# Two Helices Against a Bacterial Sorting Domain

How do you hold a surface that is part grease, part polar loop and part positive charge? That is the problem posed by the T9SS type A sorting domain-containing protein from candidate division WOR-3 bacterium. Domains of this family typically mark proteins for export through the type IX secretion system. The binder is an 80-residue minibinder. Every structure and every binding outcome below comes from computation; nothing has been measured.

Target sequence: MGSDIGIEQTPEPTMAGALRLVIYPNPFGNHLEIKFQIPEQGVASSQKSVVSLKIYDATGRLVRCLALDAKRLAPVVWDGTDDSGRKLPAGIYFIRVESDEFKETEKVILLR

Starting binder: GKPKKYDIDALIRFFERLLKKVKKPIPREEVRNTIRFAKGDAKKMSVRRLKIIFDGILETYSKFMSPEDVAELKRLMRPQ

On the target, I92, I109 and L111 offer greasy strand surface, and A90 and G91 lie beside them with almost no side chain. A loop running from P25 to G29 follows Y24, while K107 and R112 bring positive charge.

The binder answers with two helices. In helix 2, E29 and E30 meet Y24 and the loop, N33 hydrogen-bonds to the backbone of P27, and F37 covers A90 and L111. In helix 3, I52, I53 and I57 cover the strands, R49 hydrogen-bonds to the backbone of A90, and E59 forms a salt bridge with K107.

Each variant is compared with the current lead, the best design so far. Its mutations are kept only if it is predicted to do better.

## I53->Y

Could you possibly give me your verdict on I53->Y: a help, a hindrance, or neither for binding the target?

Prediction: A hindrance, and a large one. The current lead stays as it was. I53, in helix 3, packs against the target's A90 and G91. With Y53, the model no longer places the binder confidently. A likely reason is size: tyrosine is bulkier than isoleucine, and it brings a polar hydroxyl.

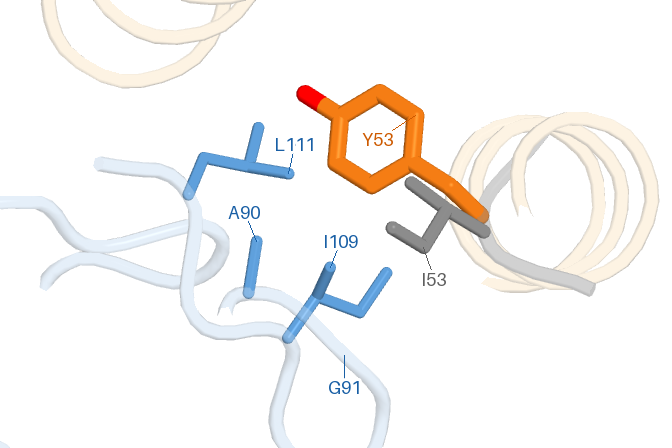
I53->Y near target residues A90, G91, I109 and L111, with the old side chain in gray, the new one in orange and the target in blue. Here and below, any dashes link polar atoms that lie close in one sampled model; some don't hold up in repeat predictions, and the text doesn't count them.

## N33->G

True or false: with N33->G, the binder no longer binds the target as well as the current lead.

Prediction: True, it binds less well, so the mutation is dropped. In helix 2, N33 hydrogen-bonds to the backbone of the target's P27 and packs on F28. Glycine has no side chain to do either, which probably explains the loss. The predicted binding pose becomes uncertain too.

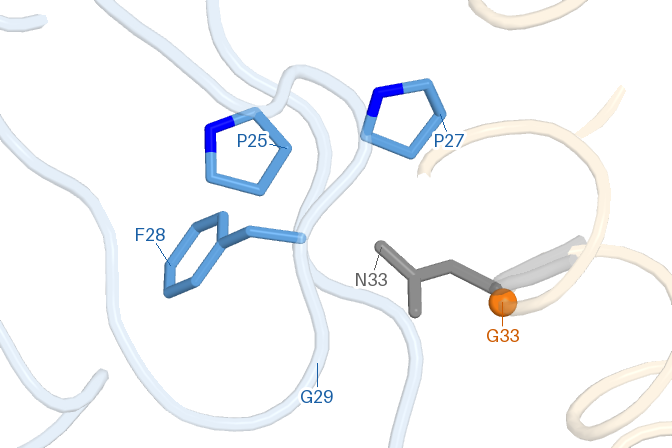
N33->G beside target residues P25, P27, F28 and G29.

## I57->F with E59->D

True or false: the variant with I57->F and E59->D would outperform the current lead in binding the target.

Prediction: False, it would fall far short, and the lead is unchanged. Both positions are in helix 3: I57 packs on the target's L111, and E59 pairs with K107. Phenylalanine is bulkier than isoleucine, and aspartate is shorter than glutamate, so either swap might disturb its contact. The model loses confidence in the pose, and the pair cannot be separated here.

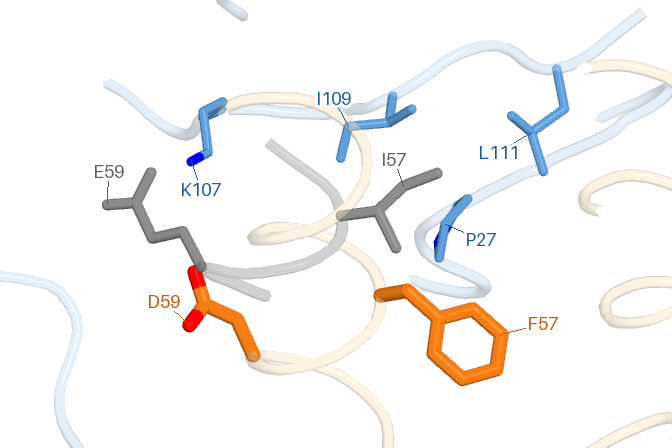
I57->F and E59->D, with target residues P27, K107, I109 and L111.

## E30->G with R49->L

Could you possibly give me your verdict on E30->G plus R49->L: a help, a hindrance, or neither?

Prediction: A hindrance, by a wide margin; neither mutation is kept. E30, in helix 2, lies along Y24 to P27 and hydrogen-bonds to the backbone of N26. R49, in helix 3, does the same for the backbone of A90. Neither glycine nor leucine has a side chain able to hydrogen-bond, so both links would be lost. No dependable pose emerges, and the blame cannot be divided.

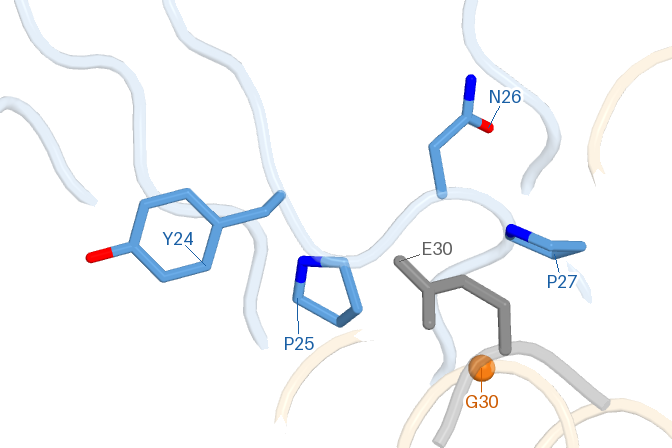
E30->G near target residues Y24, P25, N26 and P27.

## E30->R with F37->Y

True or false: with E30->R and F37->Y, the binder no longer binds the target as well as the current lead.

Prediction: True, it binds less well, and the lead holds. R30 still touches the target's N26 and P27 but gives up Y24, P25 and the hydrogen bond to N26. Y37 keeps the contacts of F37 with A90 and L111. Nearby, the binder's I26 gains Y24 and its T34 gains L111, while E29 stops packing on Y24. The lost contacts at position 30 may matter most, but the variant does not isolate them.

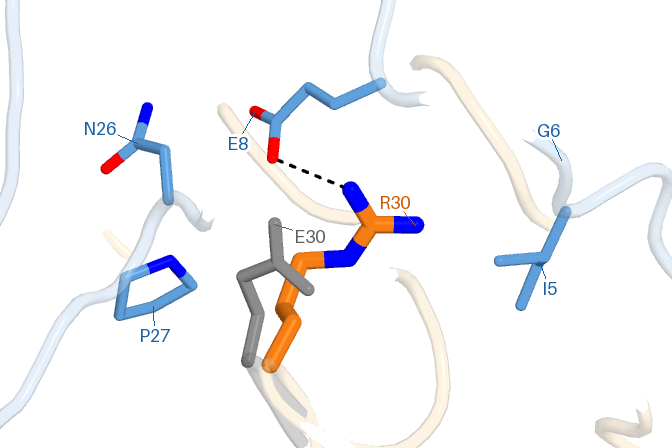
E30->R with target residues I5, G6, E8, N26 and P27.

## F37->E

True or false: the F37->E variant would outperform the current lead in binding the target.

Prediction: False, it would do far worse, and F37 stays. This helix 2 residue packs on the target's A90 and L111. Glutamate puts a negative charge where an aromatic ring met a greasy surface, a plausible reason for the drop. The modelled pose is no longer reliable.

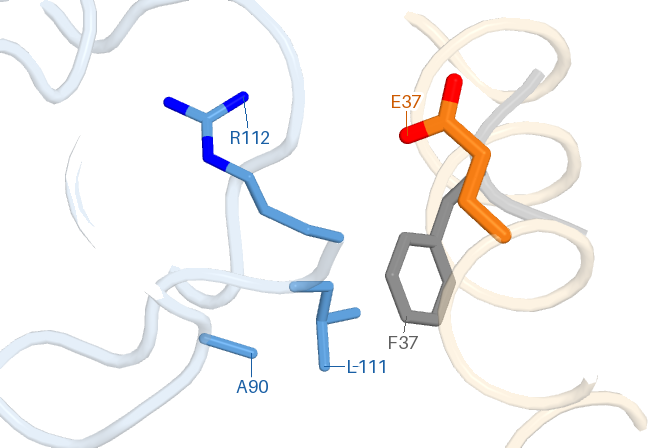
F37->E near target residues A90, L111 and R112.

## D41->E

Could you possibly give me your verdict on D41->E: a help, a hindrance, or neither?

Prediction: A help. The variant becomes the current lead, carrying E41 forward. D41, in helix 2, makes only slight contact with the target's R112, whereas E41 packs against it. The charge is the same but the side chain is longer, so better reach toward a positive residue is the likely gain.

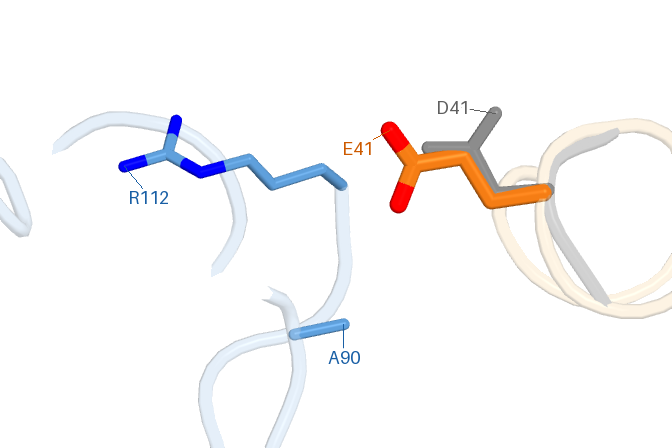
D41->E beside target residues A90 and R112.

## E30->R with R36->E

True or false: with E30->R and R36->E, the binder no longer binds the target as well as the current lead.

Prediction: True, it binds far less well, and both mutations are dropped. In helix 2, R30 keeps a hydrogen bond to the backbone of N26 and its packing on N26 and P27, but loses P25. R36 only grazes the target's G29, and E36 makes no lasting contact. The binder's I26 even gains Y24. These modest changes do not explain so large a drop.

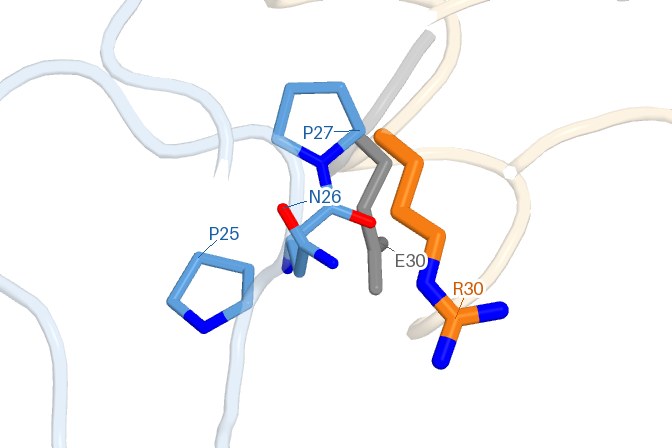
E30->R with target residues P25, N26 and P27.

## N33->D with E59->D

True or false: the variant with N33->D and E59->D would outperform the current lead.

Prediction: False, it would underperform badly, so the lead remains. N33 hydrogen-bonds to the backbone of P27 and packs on F28; E59 holds K107 by charge. N33->D swaps a neutral side chain for a negative one, and E59->D shortens an acid. Either could weaken its contact, but the pair is not separated, and the pose is too uncertain to show which does.

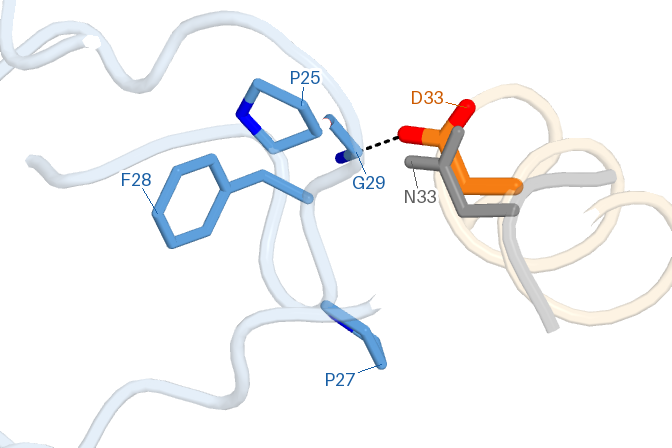
N33->D near target residues P25, P27, F28 and G29.

## G56->A

Could you possibly give me your verdict on G56->A: a help, a hindrance, or neither?

Prediction: A help, and A56 joins E41 in the new current lead. G56, in helix 3, makes only faint contact with the target's I92 and I109. Alanine adds one methyl group and packs on both. A small greasy addition against two isoleucines is a sensible explanation.

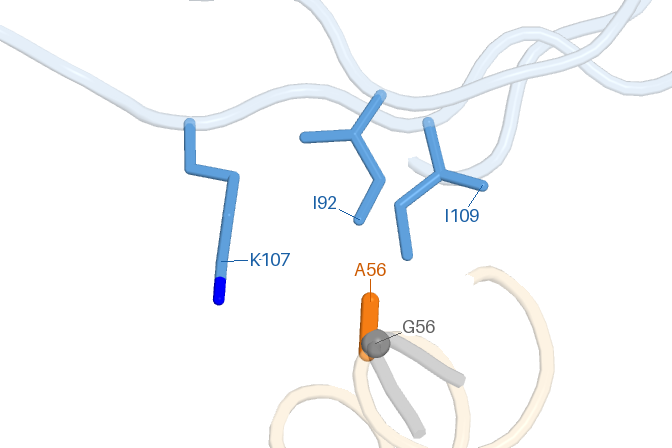
G56->A beside target residues I92, K107 and I109.

## T60->E with Y61->R

True or false: with T60->E and Y61->R, the binder no longer binds the target as well as the current lead.

Prediction: False; it binds better now, and both mutations carry forward. Yet the new helix 3 side chains do little directly: E60 lightly touches N26 and I109, and R61 has no steady contact. The changes lie in helix 2. The binder's I26 packs on Y24, E30 hydrogen-bonds to the backbone of N26, and R36 to that of L111, while E29 loses its hydrogen bond to Y24 and E30 its packing there. The gain may come from this rearrangement, but neither mutation can claim it alone.

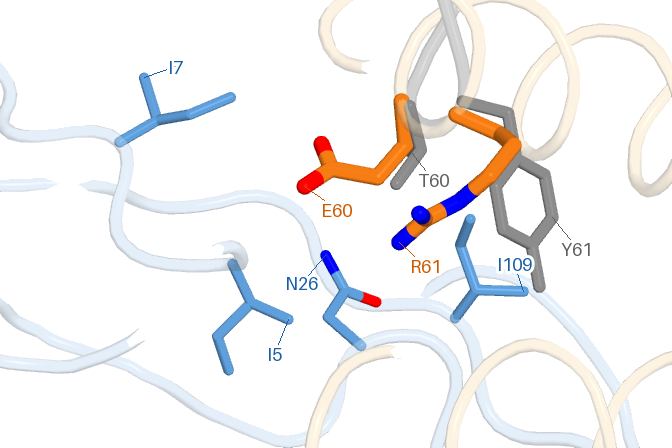
T60->E and Y61->R with target residues I5, I7, N26 and I109.

## R61->L

True or false: the R61->L variant would outperform the current lead in binding the target.

Prediction: False, it would do far worse, and R61 stays. The arginine has no steady target contact, so no lost contact accounts for the result. Leucine swaps a positive charge for a greasy side chain, and the model can no longer settle on a trustworthy pose.

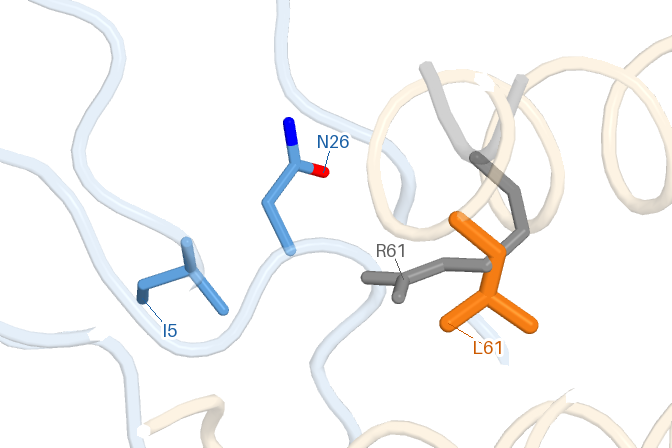
R61->L near target residues I5 and N26.

## I53->A with R61->Q

Could you possibly give me your verdict on I53->A plus R61->Q: a help, a hindrance, or neither?

Prediction: A hindrance, again a large one; the lead is untouched. I53 packs on the target's A90 and G91, and alanine offers less greasy surface to do so. R61 has no steady contact to lose. The smaller side chain at 53 may contribute, but the two mutations arrive together and the pose is unclear.

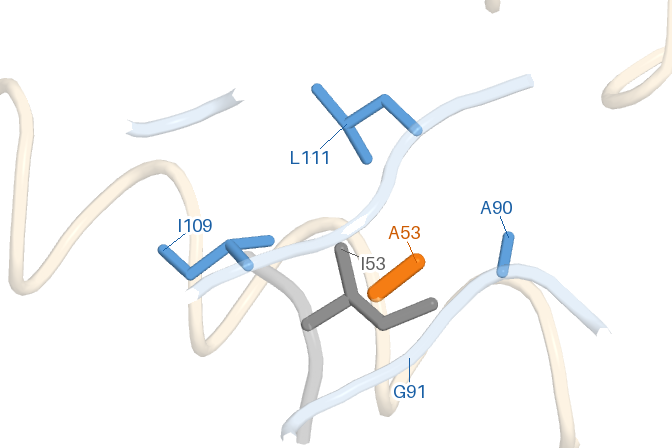
I53->A with target residues A90, G91, I109 and L111.

## E30->T

True or false: with E30->T, the binder no longer binds the target as well as the current lead.

Prediction: True, it binds less well, and E30 is retained. T30 still packs on the target's P25, N26 and P27, but the hydrogen bond to the backbone of N26 is gone. Threonine is shorter than glutamate, and losing that bond is the likeliest cost.

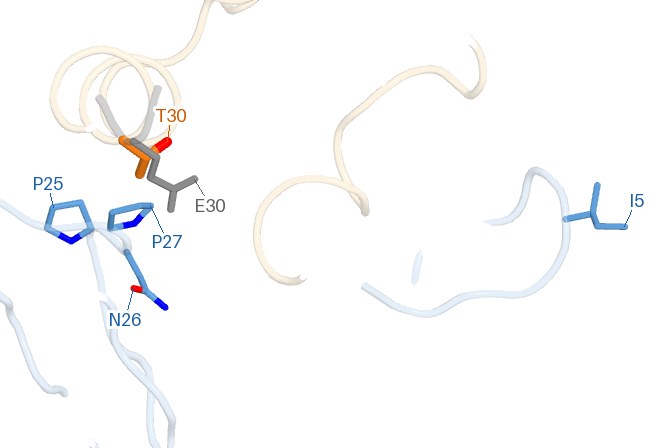
E30->T beside target residues I5, P25, N26 and P27.

## E30->D with K63->D

True or false: the variant with E30->D and K63->D would outperform the current lead.

Prediction: False, it would fall well behind, and neither mutation is kept. D30 keeps the charge of E30 on a shorter side chain, which may not hold the loop as well. K63, in helix 3, has no steady target contact, so its switch from positive to negative has no visible interface explanation. The pose is unreliable and the effects remain entangled.

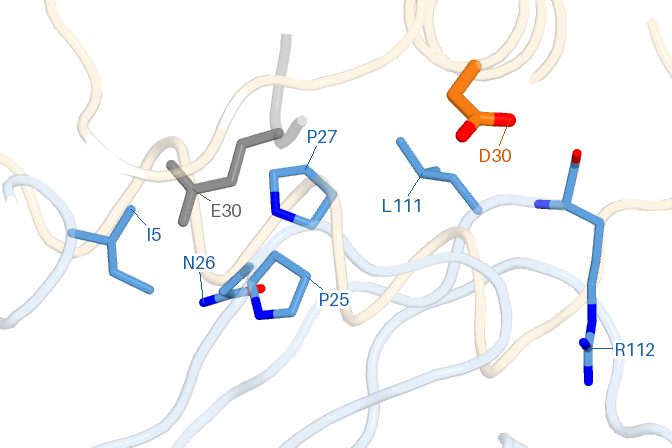
E30->D with target residues I5, P25, N26, P27, L111 and R112.

## F64->P

Could you possibly give me your verdict on F64->P: a help, a hindrance, or neither?

Prediction: A hindrance, and a severe one; the lead keeps F64. This helix 3 residue has no steady contact with the target, so the interface alone does not explain the loss. Proline tends to disrupt helices, so damage to the binder's own fold is a reasonable suspicion. Confidence in the pose disappears.

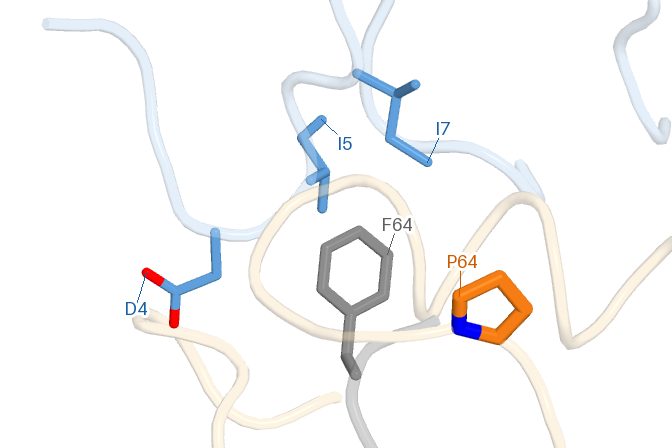
F64->P near target residues D4, I5 and I7.

## E29->R with R49->Q

True or false: with E29->R and R49->Q, the binder no longer binds the target as well as the current lead.

Prediction: True, it binds less well, so the lead survives. R29 still packs on the target's P25, as E29 does. Q49, however, has no steady contact, whereas R49 hydrogen-bonds to the backbone of A90. That missing bond is the clearest contact loss, though the charge reversal at 29 could also contribute.

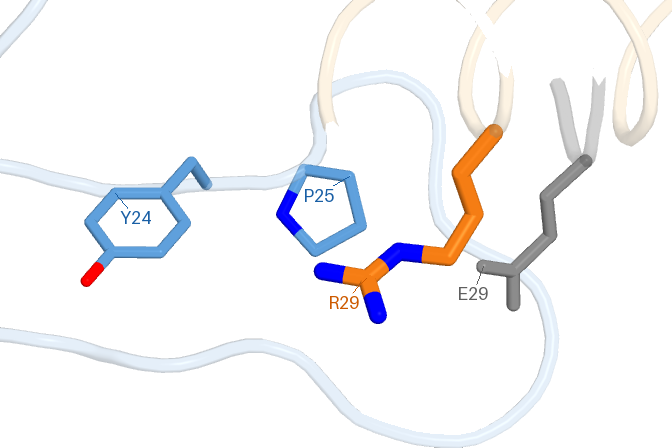
E29->R beside target residues Y24 and P25.

## E59->R

True or false: the E59->R variant would outperform the current lead in binding the target.

Prediction: False, it would do far worse, and E59 remains. E59 forms a salt bridge with the target's K107. Arginine puts positive against positive, so repulsion is the natural inference. The model finds no pose it can trust.

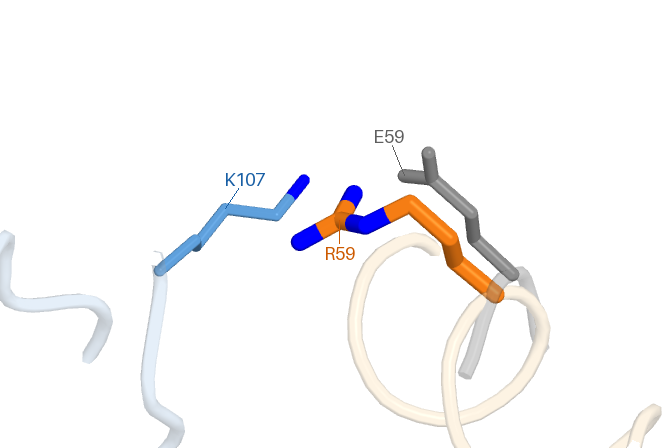
E59->R beside target residue K107.

## The best design

The overall best is the lead that carries D41->E, G56->A, T60->E and Y61->R. It is predicted to bind far better than the starting design, with a confidently modelled interface.

Final binder: GKPKKYDIDALIRFFERLLKKVKKPIPREEVRNTIRFAKGEAKKMSVRRLKIIFDAILEERSKFMSPEDVAELKRLMRPQ

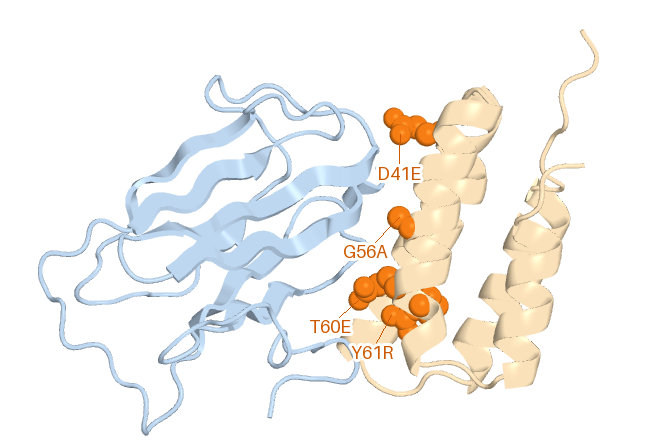
The whole final complex, with the target in pale blue, the binder in pale orange and the changed side chains as orange spheres.

## What this target wants from a binder

The predictions favor a greasy core of F37, I52, I53, A56 and I57 over A90 to I92, I109 and L111. Position 37 wants an aromatic side chain, not a charge. Position 53 suits isoleucine: tyrosine fares far worse alone, and alanine does so alongside another mutation. Position 56 rewards a small methyl group. Caution also makes sense at 57, where phenylalanine was tried only with E59->D.

Around that core, polar side chains need the right partners. N33 serves the P27 and F28 loop, and glycine there is predicted to weaken binding. E30 suits the neighboring stretch from P25 to P27; threonine alone is worse, and the other replacements fail in company. R49 appears useful for its hydrogen bond to the backbone of A90, though no variant tests it alone.

Charge should complement the target: an acid at 59 for K107, and a glutamate at 41 to reach R112. Keep glutamate at 59, since aspartate appears only in losing pairs.

Finally, do not treat residues without steady contacts as free to change. R61->L and F64->P are both predicted to be very costly, and the contacts alone do not say why.